The target is a bacterial cyclic nucleotide-binding domain-containing protein.

Target sequence: MIRDTPQADLFKKQLRDSLQRETLNSRAVKIARHANVYTCSDQDQMVYFIESGRIKLLMLSSQGQECILAIHSAGDLFGELCLSGLGARLETATAMTATTLKQIP

Starting nanobody, numbered sequentially along the chain: QVQLVESGGGLVRTGGSLRLSCAASGSSFNILRYKWYRQAPGLQREWIATIFEIGLALYASSVEGRFTGSRENEETVYLYLNNLEPEDTAVYYCEVVLRKTGLAYWGQGTQVTVSS

In silico complex, binder last:
């Protein structure tokens, strides 16, 4: 294993510090039970942090059936999949209970 | 398989401090993130902190400013408990989620008791 360079370690620290600041300064968003945070095909690039509540991530199968990708709870991040290249959401995020989120640009 | 061992709990006076640790063993290099929870007698388990892969730590509002989470290495995280009050008395649990499988694993917990 090639050892990490000092530049790589600095980058990781800067990324962590930036995310910490963004989360602390993000606005809270309240989502009612059964309401969608976003749906498939939405073009936003927000990542969300769950302060309370539960979020269900769904995708449609090739046969049109709902497939649960994940259930997230307080302390989880979600919504990062759109950052991997397509720009559009591939999944729908729905609140299972009344949920408070921090929105991270 | 992943096994988790929490440690560092104990009896302290109000205003005191403790350092909890969570050590993962087994084939653990695919850990996505660590969470800390606590459960006081007769209450539901409460999420208190998440420590992500890059070392980012986020906290529940009930403990923010008093508790600090850090990642020692890929297999060990700490939770520093400062300015402890009697309401912090609980069993503290660590949870991990594996990146490849999405499966969650929990430890046995470590007791923290804060006396006045």
């Amino acid at each position: 294993m090639i050892r990490d360079t000092p530049q790589a370690d600095l980058f990781k620290k800067q990324l962590r510090d930036s995310l910490q600041r963004e989360t602390l300064n993000s606005r809270a968003v309240k989502i009612a039970r059964h309401a969608n945070v976003y749906t498939c095909s939405d073009q936003d690039q927000m990542v969300y942090f769950i302060e309370s509540g539960r979020i269900k991530l769904l995708m449609l199968s090739s046969q049109g059936q709902e497939c649960i990708l994940a259930i997230h709870s307080a302390g989880d991040l979600f919504g990062e999949l759109c950052l991997s290249g397509l720009g559009a959401r591939l999944e729908t995020a729905t609140a299972m209970t009344a949920t408070t989120l921090k929105q991270i640009p | 398989q992943v096994q988790l061992v929490e440690s560092g709990g104990g009896l302290v006076r109000t205003g005191g401090s403790l350092r909890l640790s969570c050590a993962a063993s087994g084939s653990s290099f695919n850990i996505l993130r660590y969470k800390w929870y606590r459960q006081a007698p007769g209450l539901q388990r409460e999420w208190i902190a998440t420590i992500f892969e890059i070392g980012l730590a986020l906290y529940a509002s009930s403990v923010e400013g008093r508790f600090t989470g850090s990642r020692e290495n890929e297999e060990t995280v700490y939770l520093y408990l400062n300015n402890l009050e009697p309401e912090d008395t609980a069993v503290y649990y660590c949870e991990v989620v594996l990146r490849k499988t999405g499966l969650a694993y929990w430890g046995q917990g470590t007791q923290v008791t804060v006396s006045s």

All structures here are computed, so every effect on binding is a prediction and not a measurement.

The first trial combines Leu32 to Glu in CDR1, Ala57 to Phe in CDR2 and Arg99 to Glu in CDR3, and the nanobody is more likely to bind, by the model. The start has no reliable placement on the target, whereas this variant docks. Phe57 grazes target Gln20, Glu99 grazes target Met1, and Glu32 makes no lasting contact, which hardly explains the gain. No mutation can be credited alone, and all three enter the parent sequence, the best design so far.

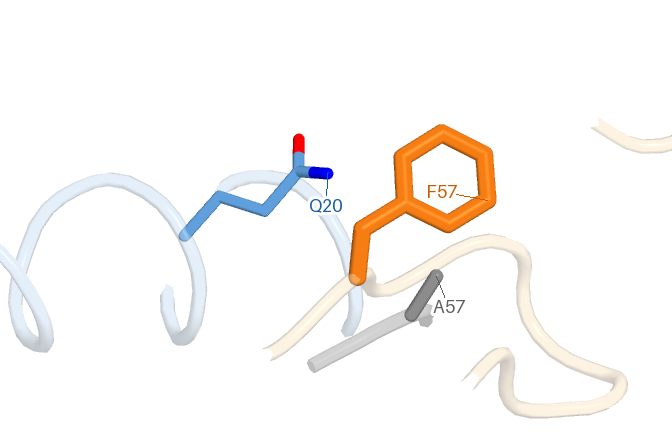
Ala57 to Phe near target Gln20, with the old side chain gray, the new one orange and target residues blue. Each close-up shows one of several predicted models, with close polar atoms joined by dashes; only those that persist from model to model count as bonds in the text.

Trial 2 changes Phe52 to Leu, Leu56 to Pro and Leu58 to Ile, for a large predicted loss. In the parent sequence, these CDR2 residues rest against the target: Phe52 on Leu77, Leu56 on Leu19 and Gln20, and Leu58 on Phe49 and Leu77. The variant no longer docks convincingly. Its replacements are all nonpolar, so shape, or proline's backbone constraint, may be the problem.

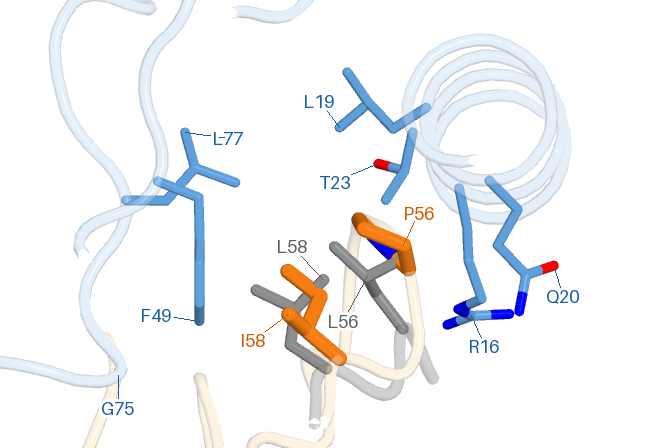
Leu56 to Pro and Leu58 to Ile, with target Leu19, Gln20, Phe49 and Leu77.

In trial 3, Glu53 to Asp in CDR2 leaves computed binding about the same. Glu53 forms a salt bridge with target Lys12, which the shorter Asp does not maintain, so that bridge seems to contribute little. The parent sequence stays.

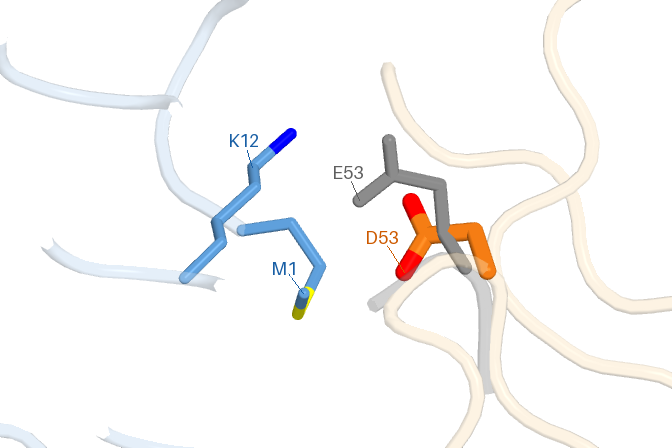
Glu53 to Asp, with target Met1 and Lys12.

Trial 4, Asn30 to Asp in CDR1, brings no clear predicted change and is not kept. Neither residue holds a contact with the target, so the new negative charge has no steady partner there.

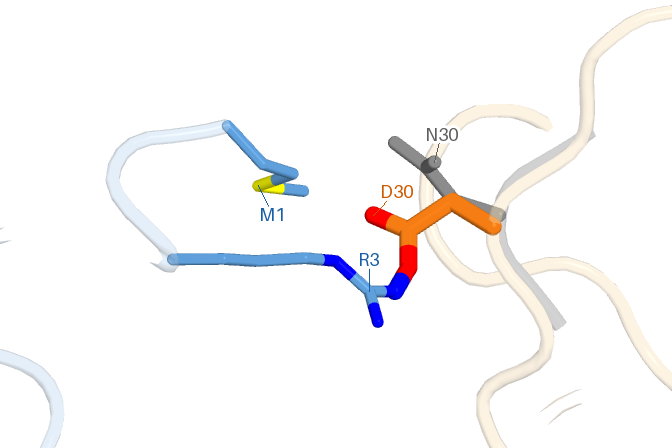
Asn30 to Asp, with target Met1 and Arg3.

With Phe52 to Tyr, trial 5 is predicted to bind more tightly. The ring still lies against target Leu77, and the residue now also hydrogen-bonds to that leucine's backbone. The added hydroxyl probably accounts for the gain, supplying a polar anchor without sacrificing aromatic packing. Tyr52 joins the parent sequence.

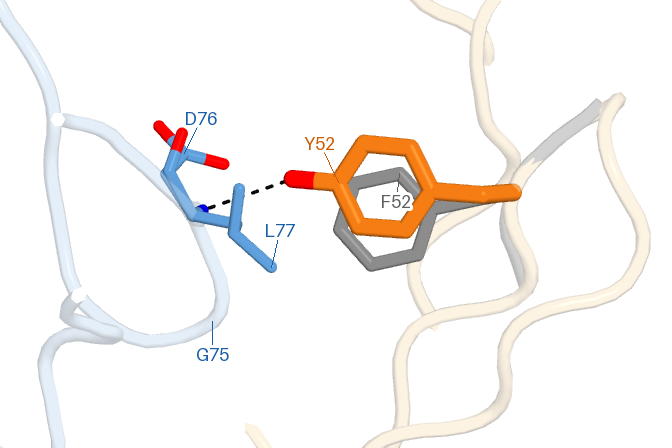
Phe52 to Tyr, with target Gly75, Asp76 and Leu77.

Trial 6 tests Glu53 to Asp on the new parent sequence, and computed binding is again essentially level. The salt bridge to target Lys12 dwindles to a glancing contact, further suggesting that it is dispensable. Glu53 stays.

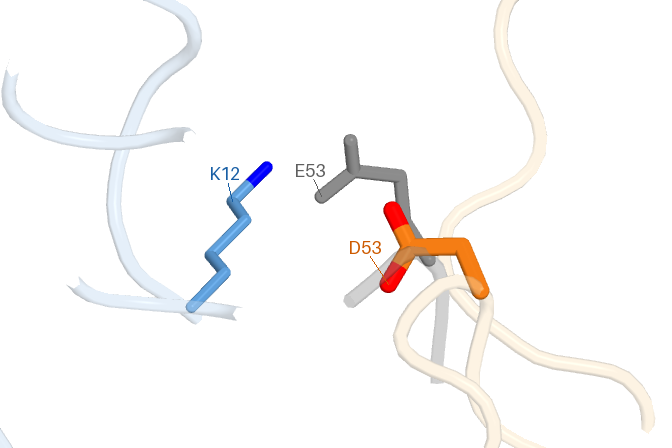
Glu53 to Asp beside target Lys12.

Phe57 to Ser, in trial 7, is predicted to weaken binding and is discarded. Both residues hydrogen-bond to target Gln20 through their own backbone, so the contacts do not explain the loss. The bulky ring may help shape CDR2 or shield that bond from water.

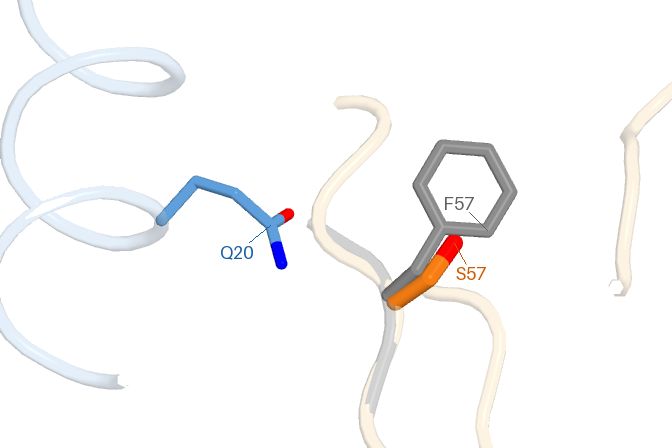
Phe57 to Ser beside target Gln20.

Trial 8 makes the CDR2 mutations Tyr52 to Ser, Gly55 to Lys and Phe57 to Asn, and computed binding goes down sharply. No dependable complex forms. Serine is probably too small to replace Tyr52 against target Leu77, and Phe57, whose backbone bonds to target Gln20, loses its ring. Gly55 skims target Arg16 and Gln20, where a lysine could bring crowding and charge repulsion. These effects cannot be separated.

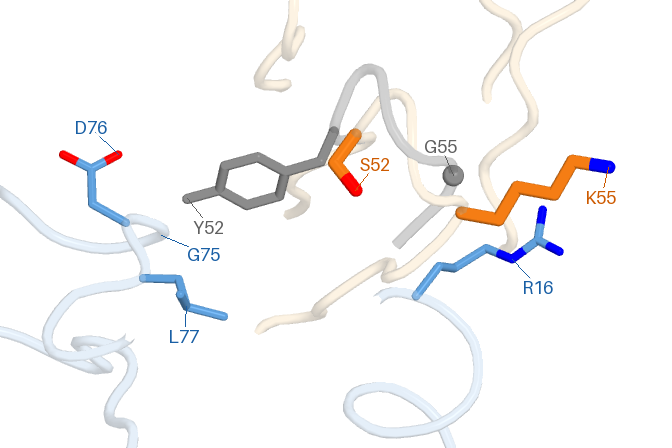
Tyr52 to Ser and Gly55 to Lys, overlaid on the parent sequence's pose, with target Arg16, Gly75, Asp76 and Leu77.

Trial 9 combines Lys35 to Ile, Leu56 to Ser and Leu58 to Trp, and is far less likely to bind, by the model. Lys35 in CDR1 normally hydrogen-bonds to target Ser73 and the Ala74 backbone, lies against Gly75 and forms a salt bridge with Asp76. Isoleucine cannot make those polar bonds. Ser56 offers less surface to target Leu19 and Gln20, and Trp58 may be too large beside target Phe49. Any of these could explain why the variant finds no settled position.

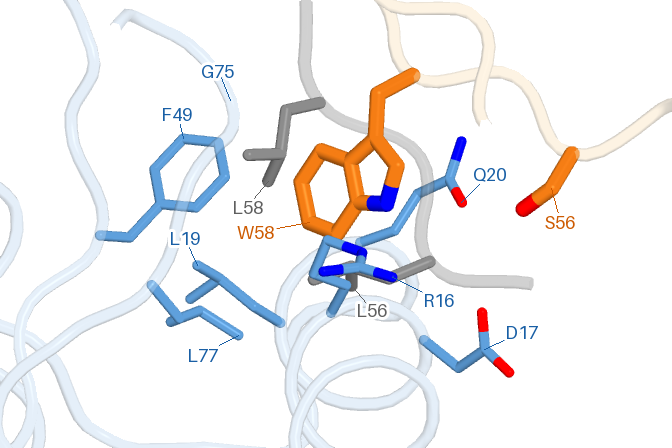
Leu58 to Trp and Leu56 to Ser, with target Leu19, Gln20, Phe49 and Leu77.

In trial 10, Lys35 to Thr is predicted to weaken binding greatly. This mutation alone leaves the nanobody without a credible docking. Threonine is polar, but short and uncharged, so the target's stretch from Ser73 to Asp76 appears to need lysine's reach and positive charge. The parent sequence keeps Lys35.

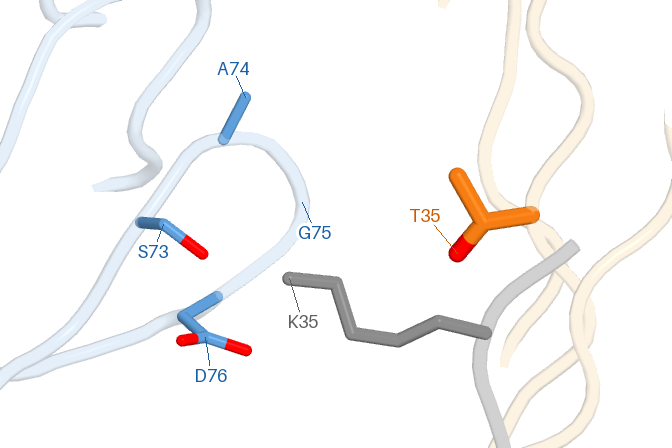
Lys35 to Thr, with target Ser73, Ala74, Gly75 and Asp76.

Trial 11, Arg33 to Lys in CDR1, gives a predicted gain. Both residues form a salt bridge with target Asp76, and binder Ile54 loses its packing against target Lys12, so the contacts offer no clear reason. Lysine's smaller charged group may fit more easily alongside Lys35, which shares the same aspartate. Lys33 is carried forward.

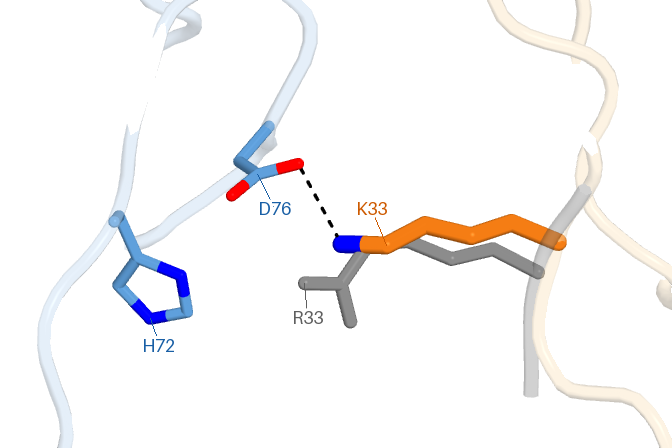
Arg33 to Lys, with target His72 and Asp76.

With Tyr52 to Phe, Leu58 to Ala and Tyr59 to Ile in CDR2, trial 12 is predicted to bind much more weakly. Phe52 cannot hydrogen-bond to the backbone of target Leu77, Ala58 offers target Phe49 little to pack against, and Ile59 replaces a ring that brushes target Phe49 and Glu51. The docking becomes unreliable. Earlier designs dock with Phe52, so that mutation alone is an unlikely explanation.

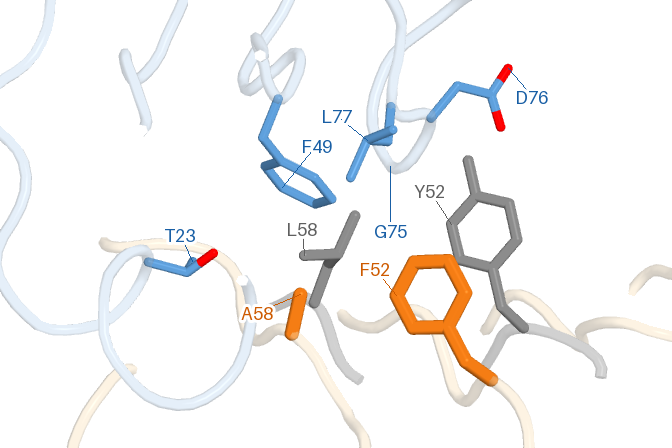
Leu58 to Ala and Tyr52 to Phe, with target Phe49, Gly75, Asp76 and Leu77.

Trial 13 changes Lys35 to Leu, Tyr52 to Met and Tyr59 to Leu, and computed binding goes down steeply. The variant has no convincing placement. Nonpolar side chains cannot reproduce the bonds from Lys35 to target Ser73, Ala74 and Asp76, or from Tyr52 to target Leu77, while Tyr59 has only marginal contacts to lose. Given trial 10, removing Lys35 could be enough.

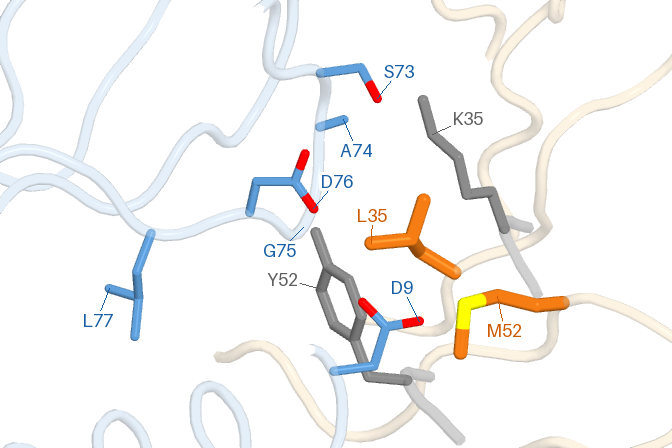
Lys35 to Leu and Tyr52 to Met, with target Ser73 through Leu77.

Val97 to Thr in CDR3, trial 14, makes little predicted difference and is not adopted. The side chains are similar in shape, and neither engages the target consistently.

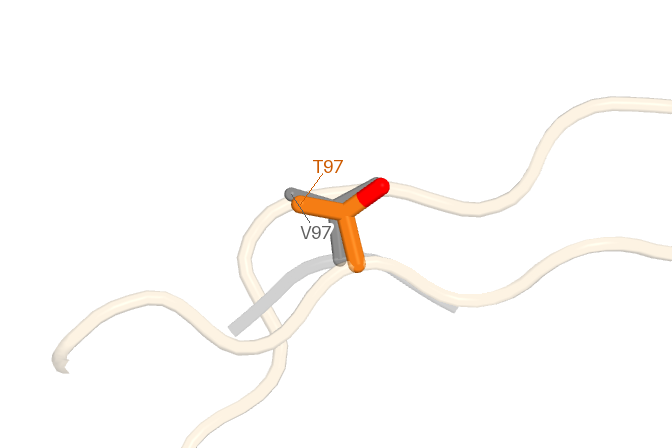
Val97 to Thr, with no target residue near enough to draw.

In trial 15, Asn30 to Arg leaves computed binding roughly where it was. Asn30 rests on target Met1 in the current parent sequence; Arg30 loses that contact, while binder Phe57 gains packing against target Gln20. Asp is also tolerated here, so charge seems unimportant. Asn30 stays.

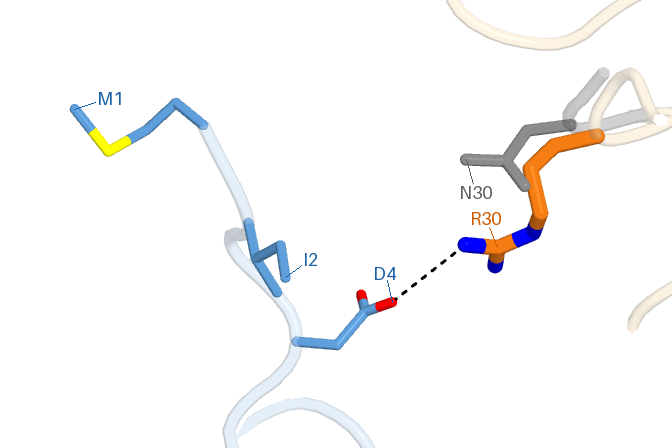
Asn30 to Arg, with target Met1, Ile2 and Asp4.

Trial 16, Phe29 to Ile in CDR1, has no appreciable predicted effect and is not kept. Neither side chain stays in contact with the target, and added packing between binder Phe57 and target Gln20 brings no evident benefit.

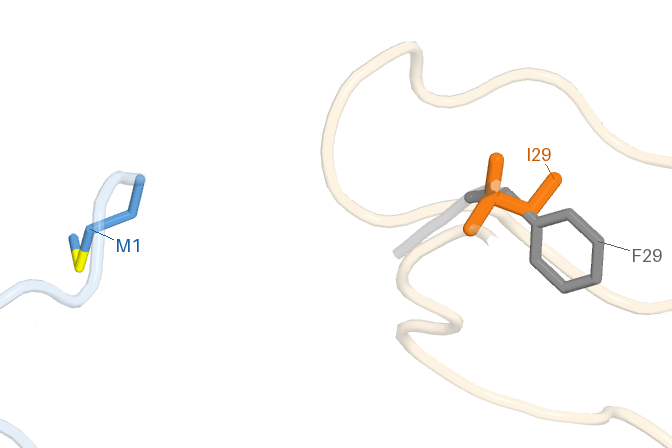
Phe29 to Ile near target Met1.

The best design comes from trial 11 and carries Leu32 to Glu, Arg33 to Lys, Phe52 to Tyr, Ala57 to Phe and Arg99 to Glu. It is far more likely to bind than the start, by the model, although confidence in its interface is only moderate.

Final sequence: QVQLVESGGGLVRTGGSLRLSCAASGSSFNIEKYKWYRQAPGLQREWIATIYEIGLFLYASSVEGRFTGSRENEETVYLYLNNLEPEDTAVYYCEVVLEKTGLAYWGQGTQVTVSS

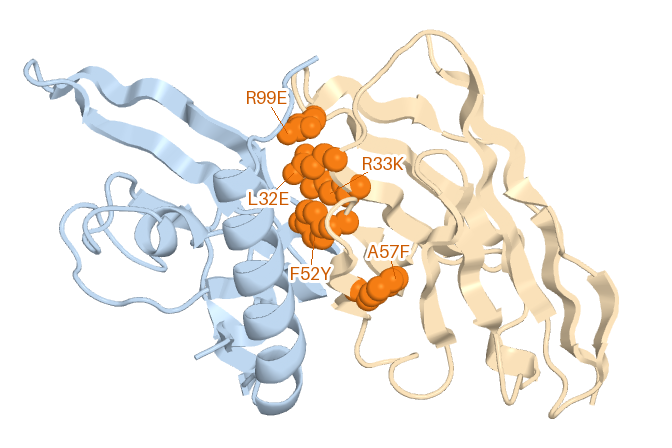
The final complex, with the target pale blue, the nanobody pale orange and side chains that differ from the start as orange spheres.

The predictions favor a binder that grips the target from Ser73 to Leu77. On the nanobody, that means lysines at 33 and 35 for target Asp76, and tyrosine at 52 to both cover and hydrogen-bond to target Leu77. Binder Thr50 bonds to the backbone of target Gly75, framework Trp47 covers target Phe49, Glu51, Ala74 and Gly75, and framework Ser61 bonds to target Glu51 and Lys102, though these three positions are untested.

Along the neighboring target helix, binder Ile54 meets Arg16, Leu56 meets Leu19 and Gln20, and Phe57, favored over serine, bonds to Gln20 through its backbone. Binder Leu58 covers target Phe49. Leucine is the cautious choice at 56 and 58, although both are changed only in combinations. Binder positions 29, 30, 53 and 97 tolerate the substitutions tried. The predictions argue most strongly against a short or uncharged residue at 35 and against replacing several of CDR2's packing side chains at once.